# A minibinder for an Aliidongia NTP pyrophosphohydrolase

The starting design is a 68-residue helical minibinder that rests against a helix, strands and loops of its target, an NTP pyrophosphohydrolase from Aliidongia. Every structure and every effect on binding described here is computed, not measured.

Target: MAEIASHRPPLLESGVLAYRLDRRGEPRVLVLTTAKTGRWGIPKGRVEPQFGFAENAAREAFEEAGVLGEVAPVASGCYRTMKRVHAVETMIEVWVYLMKVTEVLKEFPEKGRREVKWVSADEAAELLREPLLAKLCHDLPERTKSVA

Starting design: MINLLKYFGEDELIELIEKFAKKMGSKAAEKILKKSKNKKDVIKRFEKKYSKVNEKFLIKWFKKLLKE

Backbone model:
Amino acid sequence: MAEIASHRPPLLESGVLAYRLDRRGEPRVLVLTTAKTGRWGIPKGRVEPQFGFAENAAREAFEEAGVLGEVAPVASGCYRTMKRVHAVETMIEVWVYLMKVTEVLKEFPEKGRREVKWVSADEAAELLREPLLAKLCHDLPERTKSVA
Amino acid sequence: MINLLKYFGEDELIELIEKFAKKMGSKAAEKILKKSKNKKDVIKRFEKKYSKVNEKFLIKWFKKLLKE
Repeated sequence: MAEIASHRPPLLESGVLAYRLDRRGEPRVLVLTTAKTGRWGIPKGRVEPQFGFAENAAREAFEEAGVLGEVAPVASGCYRTMKRVHAVETMIEVWVYLMKVTEVLKEFPEKGRREVKWVSADEAAELLREPLLAKLCHDLPERTKSVA
Repeated sequence: MINLLKYFGEDELIELIEKFAKKMGSKAAEKILKKSKNKKDVIKRFEKKYSKVNEKFLIKWFKKLLKE
């Protein structure tokens, strides 16, 4: 007799807090809207089995925003939120990686589906509204300082 | 370090890098194409420039570009 187990793994996503330095050396953070709600977020998506979480986060940044760069190998943290998936509210867990952007491409897979903009770290903290993301944004200036 | 010659022929790689520069708008790839001495130098510089980018999704993307 076979026991049928409930298969309810958490919906795991990974994403990047992507940044670059402006002419003054201040961090500029990439934010984008979701296609459905128009709320500001980070590039992120469901973790695919063939990628590690960091690699998946970098892939989502390329596909959604056309950016490439150096993604941290270790997450800066994670947060949980509710997401409407096929008309059902679903808990997702988002693992967040810092990414230093080294290139911005003109064409990319999801161009035109979302608004994308670069904002100050303080503006990003307010737009993103997640406590973890706000903390990471506020920490960016110190984390990106030159040691010289 | 990514080794693109394991996946593509030399001429295919040059075509892919040219598409990356022109179609995708990569200024780094454009500079590599202009400054390199020959096809092998182009490929070597490109692999070095993108050595920290995860090669799995780059290979997948390059295969899609070849179909276009």

The binder's fourth helix sets Phe57 and Trp61 against the target's Phe62 and its surroundings. Binder Met24 makes backbone hydrogen bonds with target Lys106 and Glu107, while binder Ser26 and Tyr50 hydrogen-bond to target Glu103. Each mutant is made from the running best and compared with it, and mutations always refer to the binder.

## The start of helix 4

Binder Asn54, in a loop, lies against target Glu55, and Phe57 nestles among the target's Phe51, Ala58, Arg59, Phe62 and Leu68. Would p.Asn54Gly/p.Phe57Arg make the binder better?

Probably not; it looks far worse, and no reliable bound arrangement emerges. A charge in a largely greasy pocket may be costly, as may a looser loop, but the two cannot be separated.

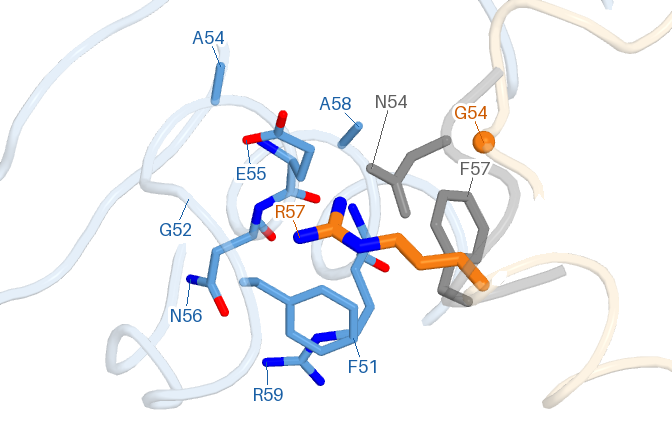
p.Asn54Gly/p.Phe57Arg laid onto the earlier pose, with old side chains gray, new ones orange and target residues, including Phe51, Glu55, Ala58 and Arg59, blue. Dashes in these pictures mark polar contacts in a single prediction; the text follows the consensus of the predictions, so the two can differ.

## The turn after helix 1

Binder Gly25 only grazes target Leu105 and Lys106. Would p.Gly25Ala likely compromise the hold on the target?

Yes, the predicted hold weakens, and the binder's placement becomes uncertain. Glycine permits backbone angles that other residues resist, and this turn may need them.

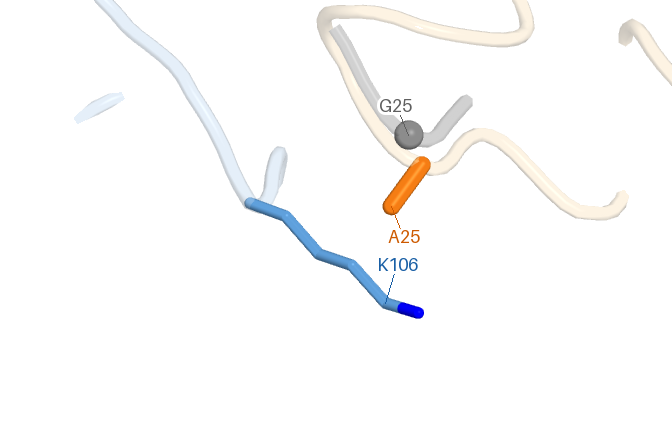
p.Gly25Ala laid onto the earlier pose, beside target Lys106.

Would ordering p.Gly25Tyr, with a ring at that lightly touching position, give me a better binder?

No, a much worse one is predicted, with no dependable docking. The ring may find no useful place to sit.

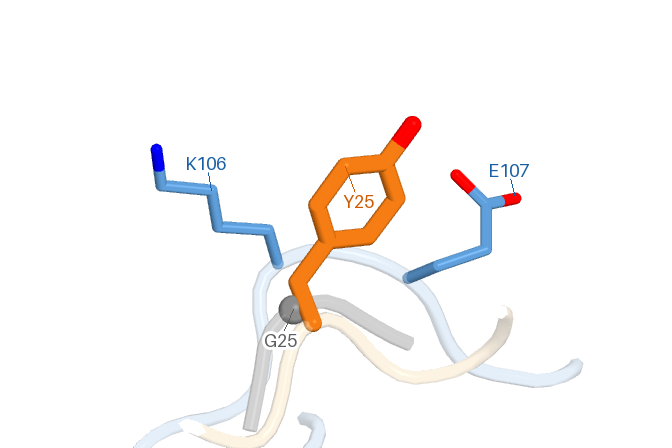
p.Gly25Tyr with target Lys106 and Glu107.

If we introduced p.Gly25Trp at the same spot by target Leu105 and Lys106, should we expect improvement?

No, expect a decline, again without a trustworthy placement. It is milder than with the smaller tyrosine, so bulk alone is an unlikely explanation.

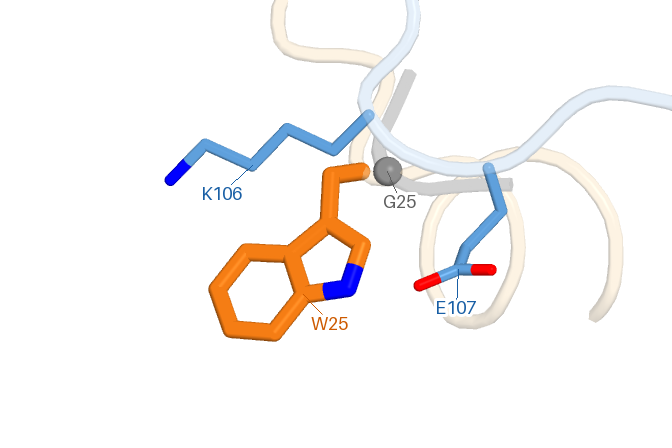
p.Gly25Trp with target Lys106 and Glu107.

Up, down or flat: binding after p.Gly25Asp puts an acid where glycine brushes target Lys106?

Down, in the prediction, and the pose is unsettled. Small, aromatic and acidic replacements all lose, suggesting that the turn depends on glycine itself. Gly25 stays.

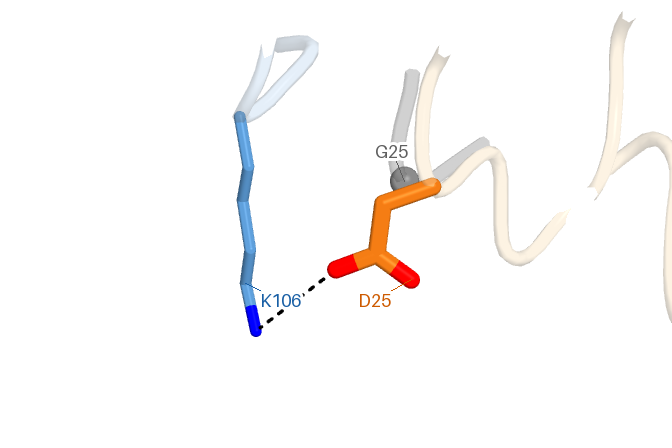
p.Gly25Asp with target Lys106.

## Helix 4 and the target helix

The binder's own Glu55, in helix 4, has no lasting contact with the target. Does p.Glu55Lys gain or lose affinity?

It gains predicted affinity and becomes the running best. The lysine only skims the target's Glu55, so the benefit plausibly comes from a better match of charges near that acid.

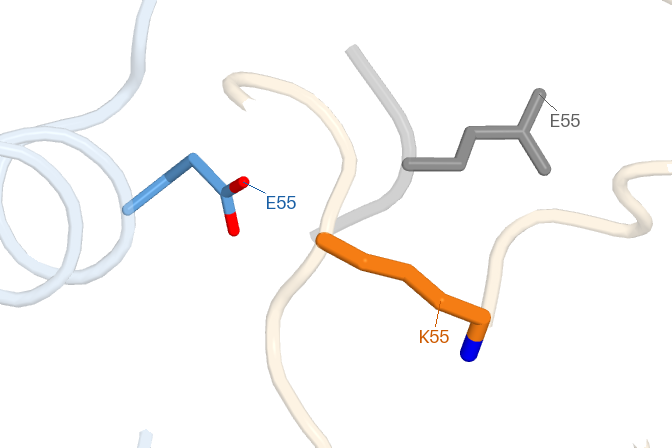
p.Glu55Lys with the target's Glu55.

Binder Val53, in the preceding loop, lightly touches target Leu68, Gly69 and Thr102, while Trp61 leans on target Phe62. Would p.Val53Asn/p.Trp61Glu make the binder better?

Probably, yes, and both mutations are carried forward. Asn53 grazes target Glu55 and Val71, and Glu61 still meets Phe62. Binder Lys56 gains target Phe51, while binder Lys52 and Leu58 leave target Glu70 and Phe62, respectively. These shifts do not clearly explain the gain or single out either mutation.

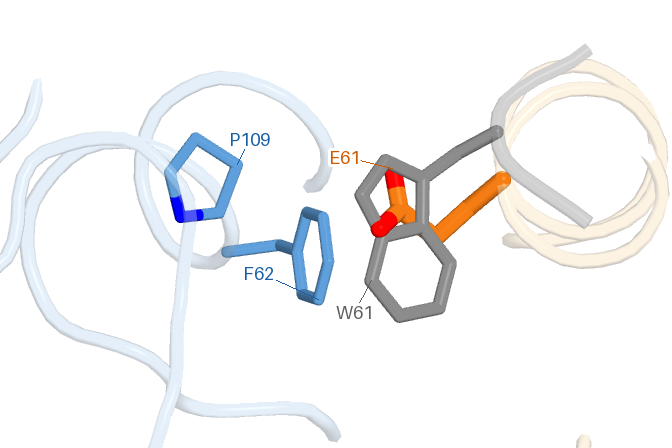
p.Trp61Glu with target Phe62 and Pro109.

Binder Tyr50, in helix 3, rests on target Leu68 and hydrogen-bonds to Glu103. Phe57 fills its pocket and also contacts target Glu55. Would p.Tyr50Phe/p.Phe57Leu likely compromise the hold?

Yes, the modelled hold is far weaker. Phe50 still touches both partners but has no hydroxyl to bond with, and Leu57 keeps only Phe62. Either loss could matter, and a new salt bridge from binder Lys56 to target Glu55 evidently cannot compensate.

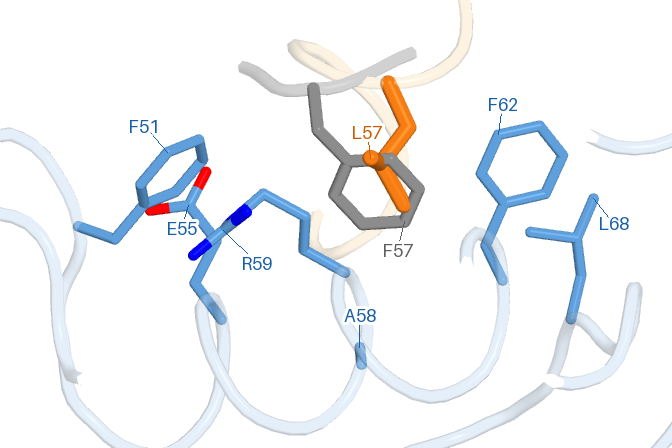
p.Phe57Leu with target Phe51, Glu55, Ala58, Arg59, Phe62 and Leu68.

Binder Lys56 hydrogen-bonds to the backbone of target Gln50, lies against Phe51 and Glu55, and bonds to that Glu55 through its own backbone. Would ordering p.Lys56Arg give me a better binder?

Yes, a better one is predicted, and it becomes the running best. Arg56 gives up Phe51 but keeps both hydrogen bonds and adds a salt bridge to target Glu55, while binder Leu58 regains target Phe62. Arginine's broad guanidinium group probably serves a backbone carbonyl and an acid at once.

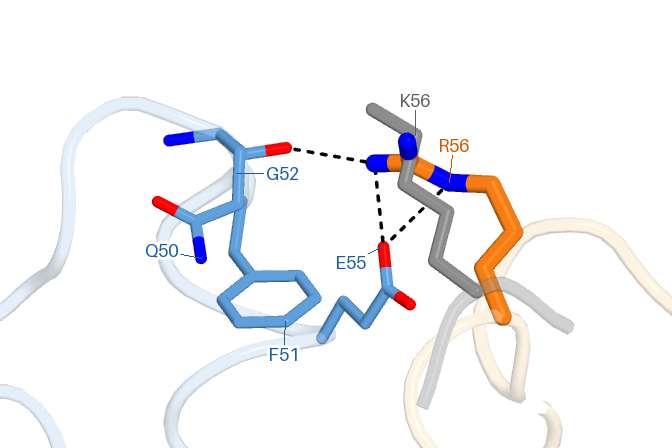
p.Lys56Arg with target Gln50, Phe51, Gly52 and Glu55.

Binder Asn54 now rests on target Val71, and Arg56 links target Gln50 and Glu55. If we introduced p.Asn54Lys/p.Arg56Lys, should we expect improvement?

No, expect a decline. Lys54 still meets Val71, but Lys56 retains only its backbone bond to target Glu55. This fits the earlier preference for arginine, though position 54 may contribute.

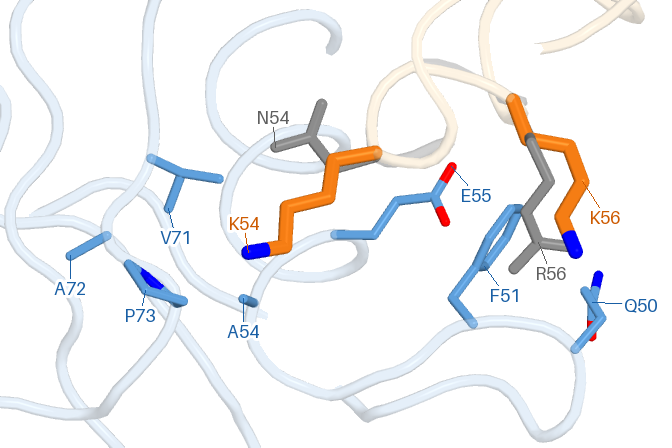
p.Asn54Lys/p.Arg56Lys with target residues including Gln50, Glu55 and Val71.

Up, down or flat: binding after p.Arg56Asp replaces the arginine that pairs with target Glu55?

Sharply down, by prediction. The salt bridge and the bond to Gln50 vanish, and Asp56 sits close to target Glu55, which probably repels it. Binder Glu61 also ends up near target Glu63, another like charge. Arg56 stays.

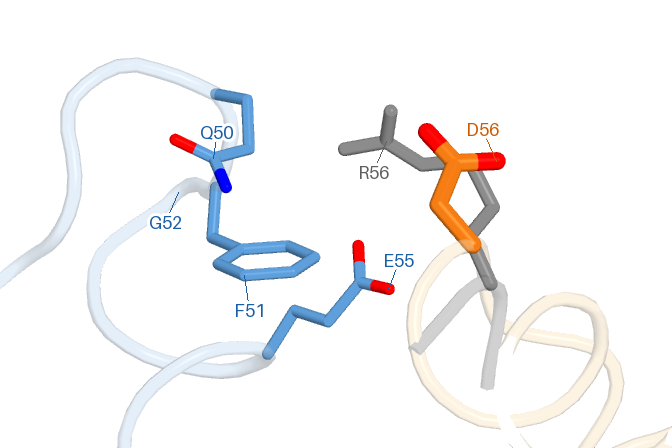
p.Arg56Asp with target Gln50, Phe51, Gly52 and Glu55.

## Around target Glu103 and Glu107

Binder Lys27, in helix 2, now has only slight contact with target Glu103. Does p.Lys27Gln gain or lose affinity?

It loses predicted affinity. Gln27 makes a backbone hydrogen bond to Glu103, but binder Leu58 slips off target Phe62. Removing a positive charge near an acid may outweigh the new bond.

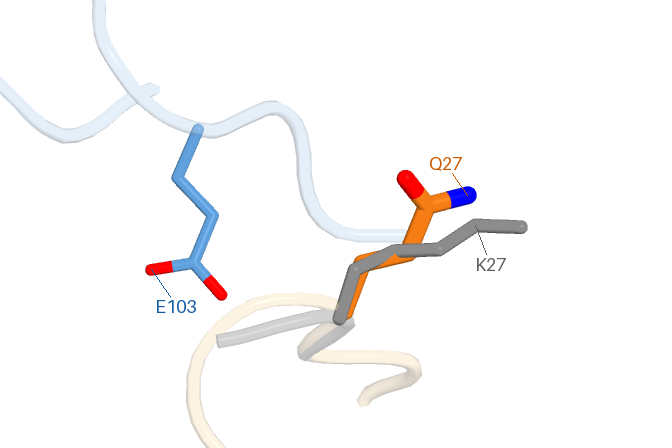
p.Lys27Gln with target Glu103.

Binder Lys23, in helix 1, skims target Glu107, and Ala28, in helix 2, skims target Glu103. Would p.Lys23Arg/p.Ala28Ser make the binder better?

Probably not; it looks far worse. Both new residues make the same faint contacts, which leaves the drop unexplained.

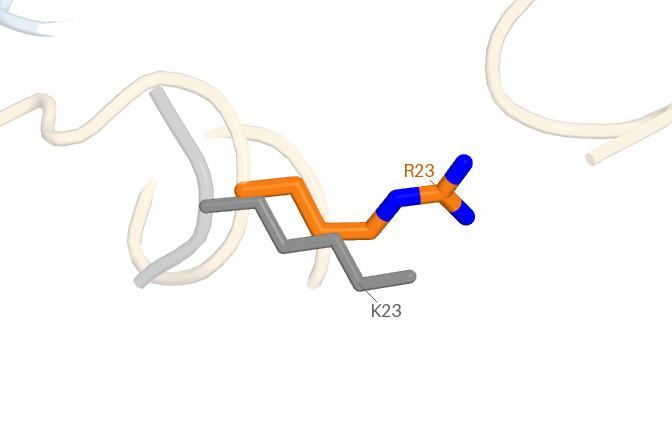
p.Lys23Arg, with no target residue near enough to draw.

## Around target Phe62

Binder Phe57 contacts target Phe51, Glu55, Ala58, Arg59, Phe62 and Leu68. Would p.Phe57Gln likely compromise the hold?

Yes, severely, in the prediction. Gln57 keeps only Phe62, and binder Leu58 loses target Phe62 and Leu68, although a few contacts form elsewhere. A flexible, polar side chain probably cannot fill this pocket as the ring does.

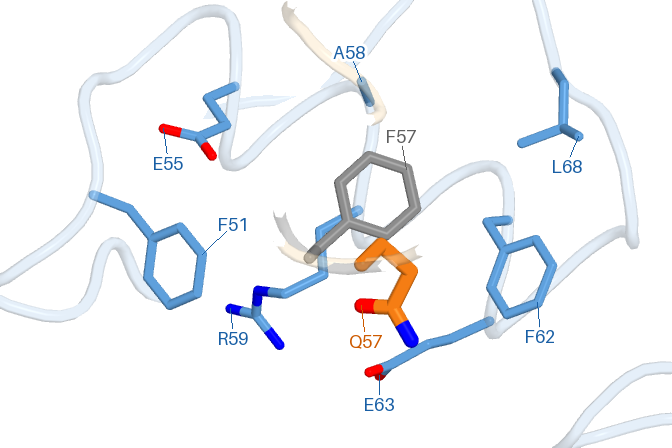
p.Phe57Gln with target residues including Phe51, Ala58, Arg59, Phe62 and Leu68.

Binder Met24, in helix 1, touches target Phe62 and pairs its backbone with Lys106 and Glu107. Would ordering p.Met24Tyr give me a better binder?

Yes, a better binder is expected, and it takes over as the running best. Tyr24 keeps the backbone bonds and covers both Phe62 and Leu105, probably because a broad ring suits this nonpolar patch. Binder Phe20 moves from target Leu105 to Leu68, Lys49 bonds to the backbone of target Thr102, and Lys52 regains target Glu70. Binder Phe57 loses target Phe51, and Arg56 its backbone bond to target Glu55.

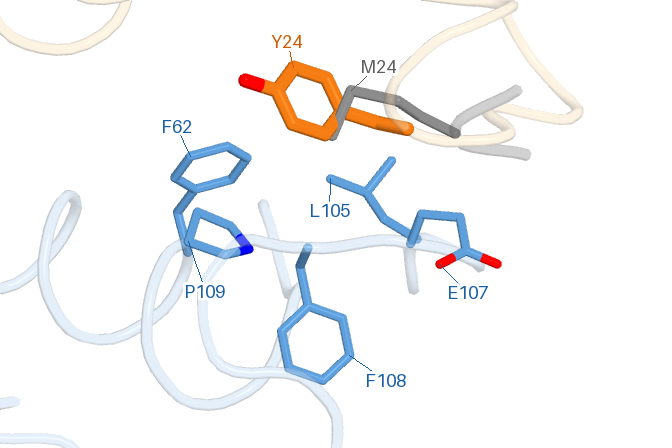
p.Met24Tyr with target Phe62, Leu105, Glu107, Phe108 and Pro109.

With Tyr24 present, binder Phe57 sits on target Ala58, Arg59, Phe62 and Leu68. If we introduced p.Phe57Gln now, should we expect improvement?

No, expect a steep decline. Gln57 reaches only Arg59 and Phe62, and binder Phe20, Lys52 and Asn53 lose contacts. Tyr24 picks up target Phe108 but apparently cannot stand in for the missing ring.

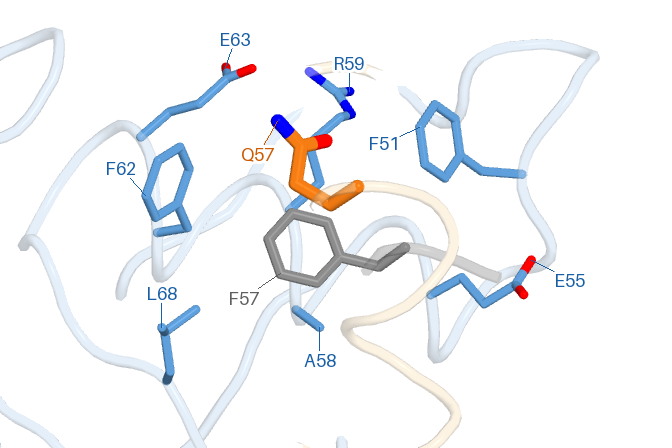
p.Phe57Gln with target residues including Ala58, Arg59, Phe62 and Leu68.

Up, down or flat: binding after p.Phe57Leu, facing those same four target residues?

Down, as computed, though less than with glutamine. Leu57 also misses Ala58 and Leu68, while binder Tyr24 spreads onto target Phe108 and Pro109. Being nonpolar seems to help, but leucine probably lacks the ring's reach. Phe57 stays.

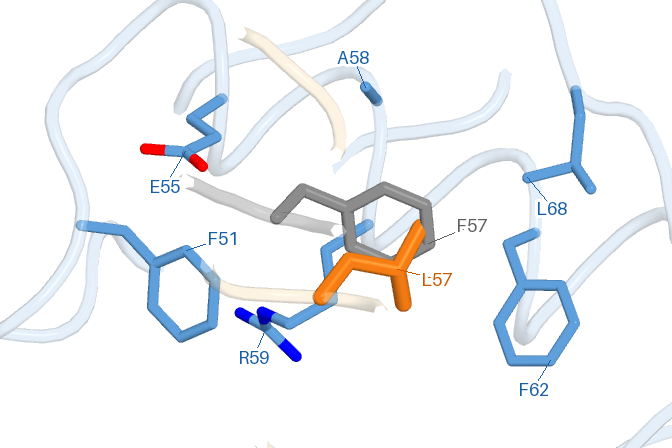
p.Phe57Leu with target residues including Ala58, Arg59, Phe62 and Leu68.

## What the target asks of a binder

The best design overall carries p.Met24Tyr/p.Val53Asn/p.Glu55Lys/p.Lys56Arg/p.Trp61Glu. It is predicted to bind far better than the start, with a confidently modelled interface.

Final design: MINLLKYFGEDELIELIEKFAKKYGSKAAEKILKKSKNKKDVIKRFEKKYSKNNKRFLIKEFKKLLKE

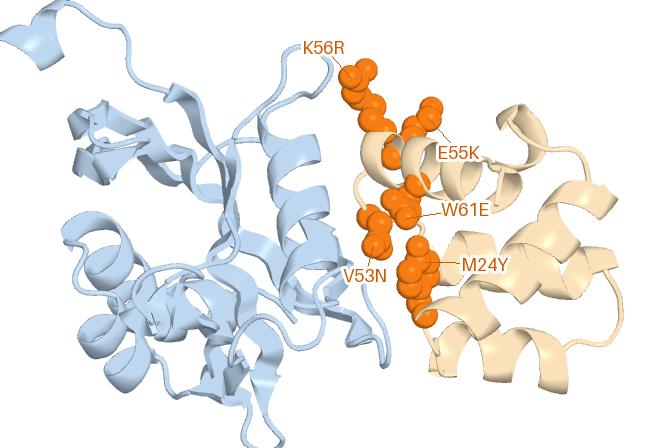
The final complex, with the target pale blue, the binder pale orange and side chains that differ from the start as orange spheres.

The predictions favor two aromatic anchors around target Phe62: binder Phe57, reaching Ala58, Arg59 and Leu68, and binder Tyr24, covering Leu105 while its backbone pairs with Lys106 and Glu107. Near target Glu55 they favor positive charge, with lysine at binder position 55 and arginine at 56. Binder Lys60 also forms a salt bridge there in the final model.

Binder Ser26 and Tyr50 hydrogen-bond to target Glu103, and Asn53 to the backbone of target Gly69, though none was tested alone. Position 61 appears not to need a large ring.

The predictions argue against replacing binder Gly25, putting a smaller or polar residue at 57, placing an acid at 56, or trading Lys27 for neutral glutamine.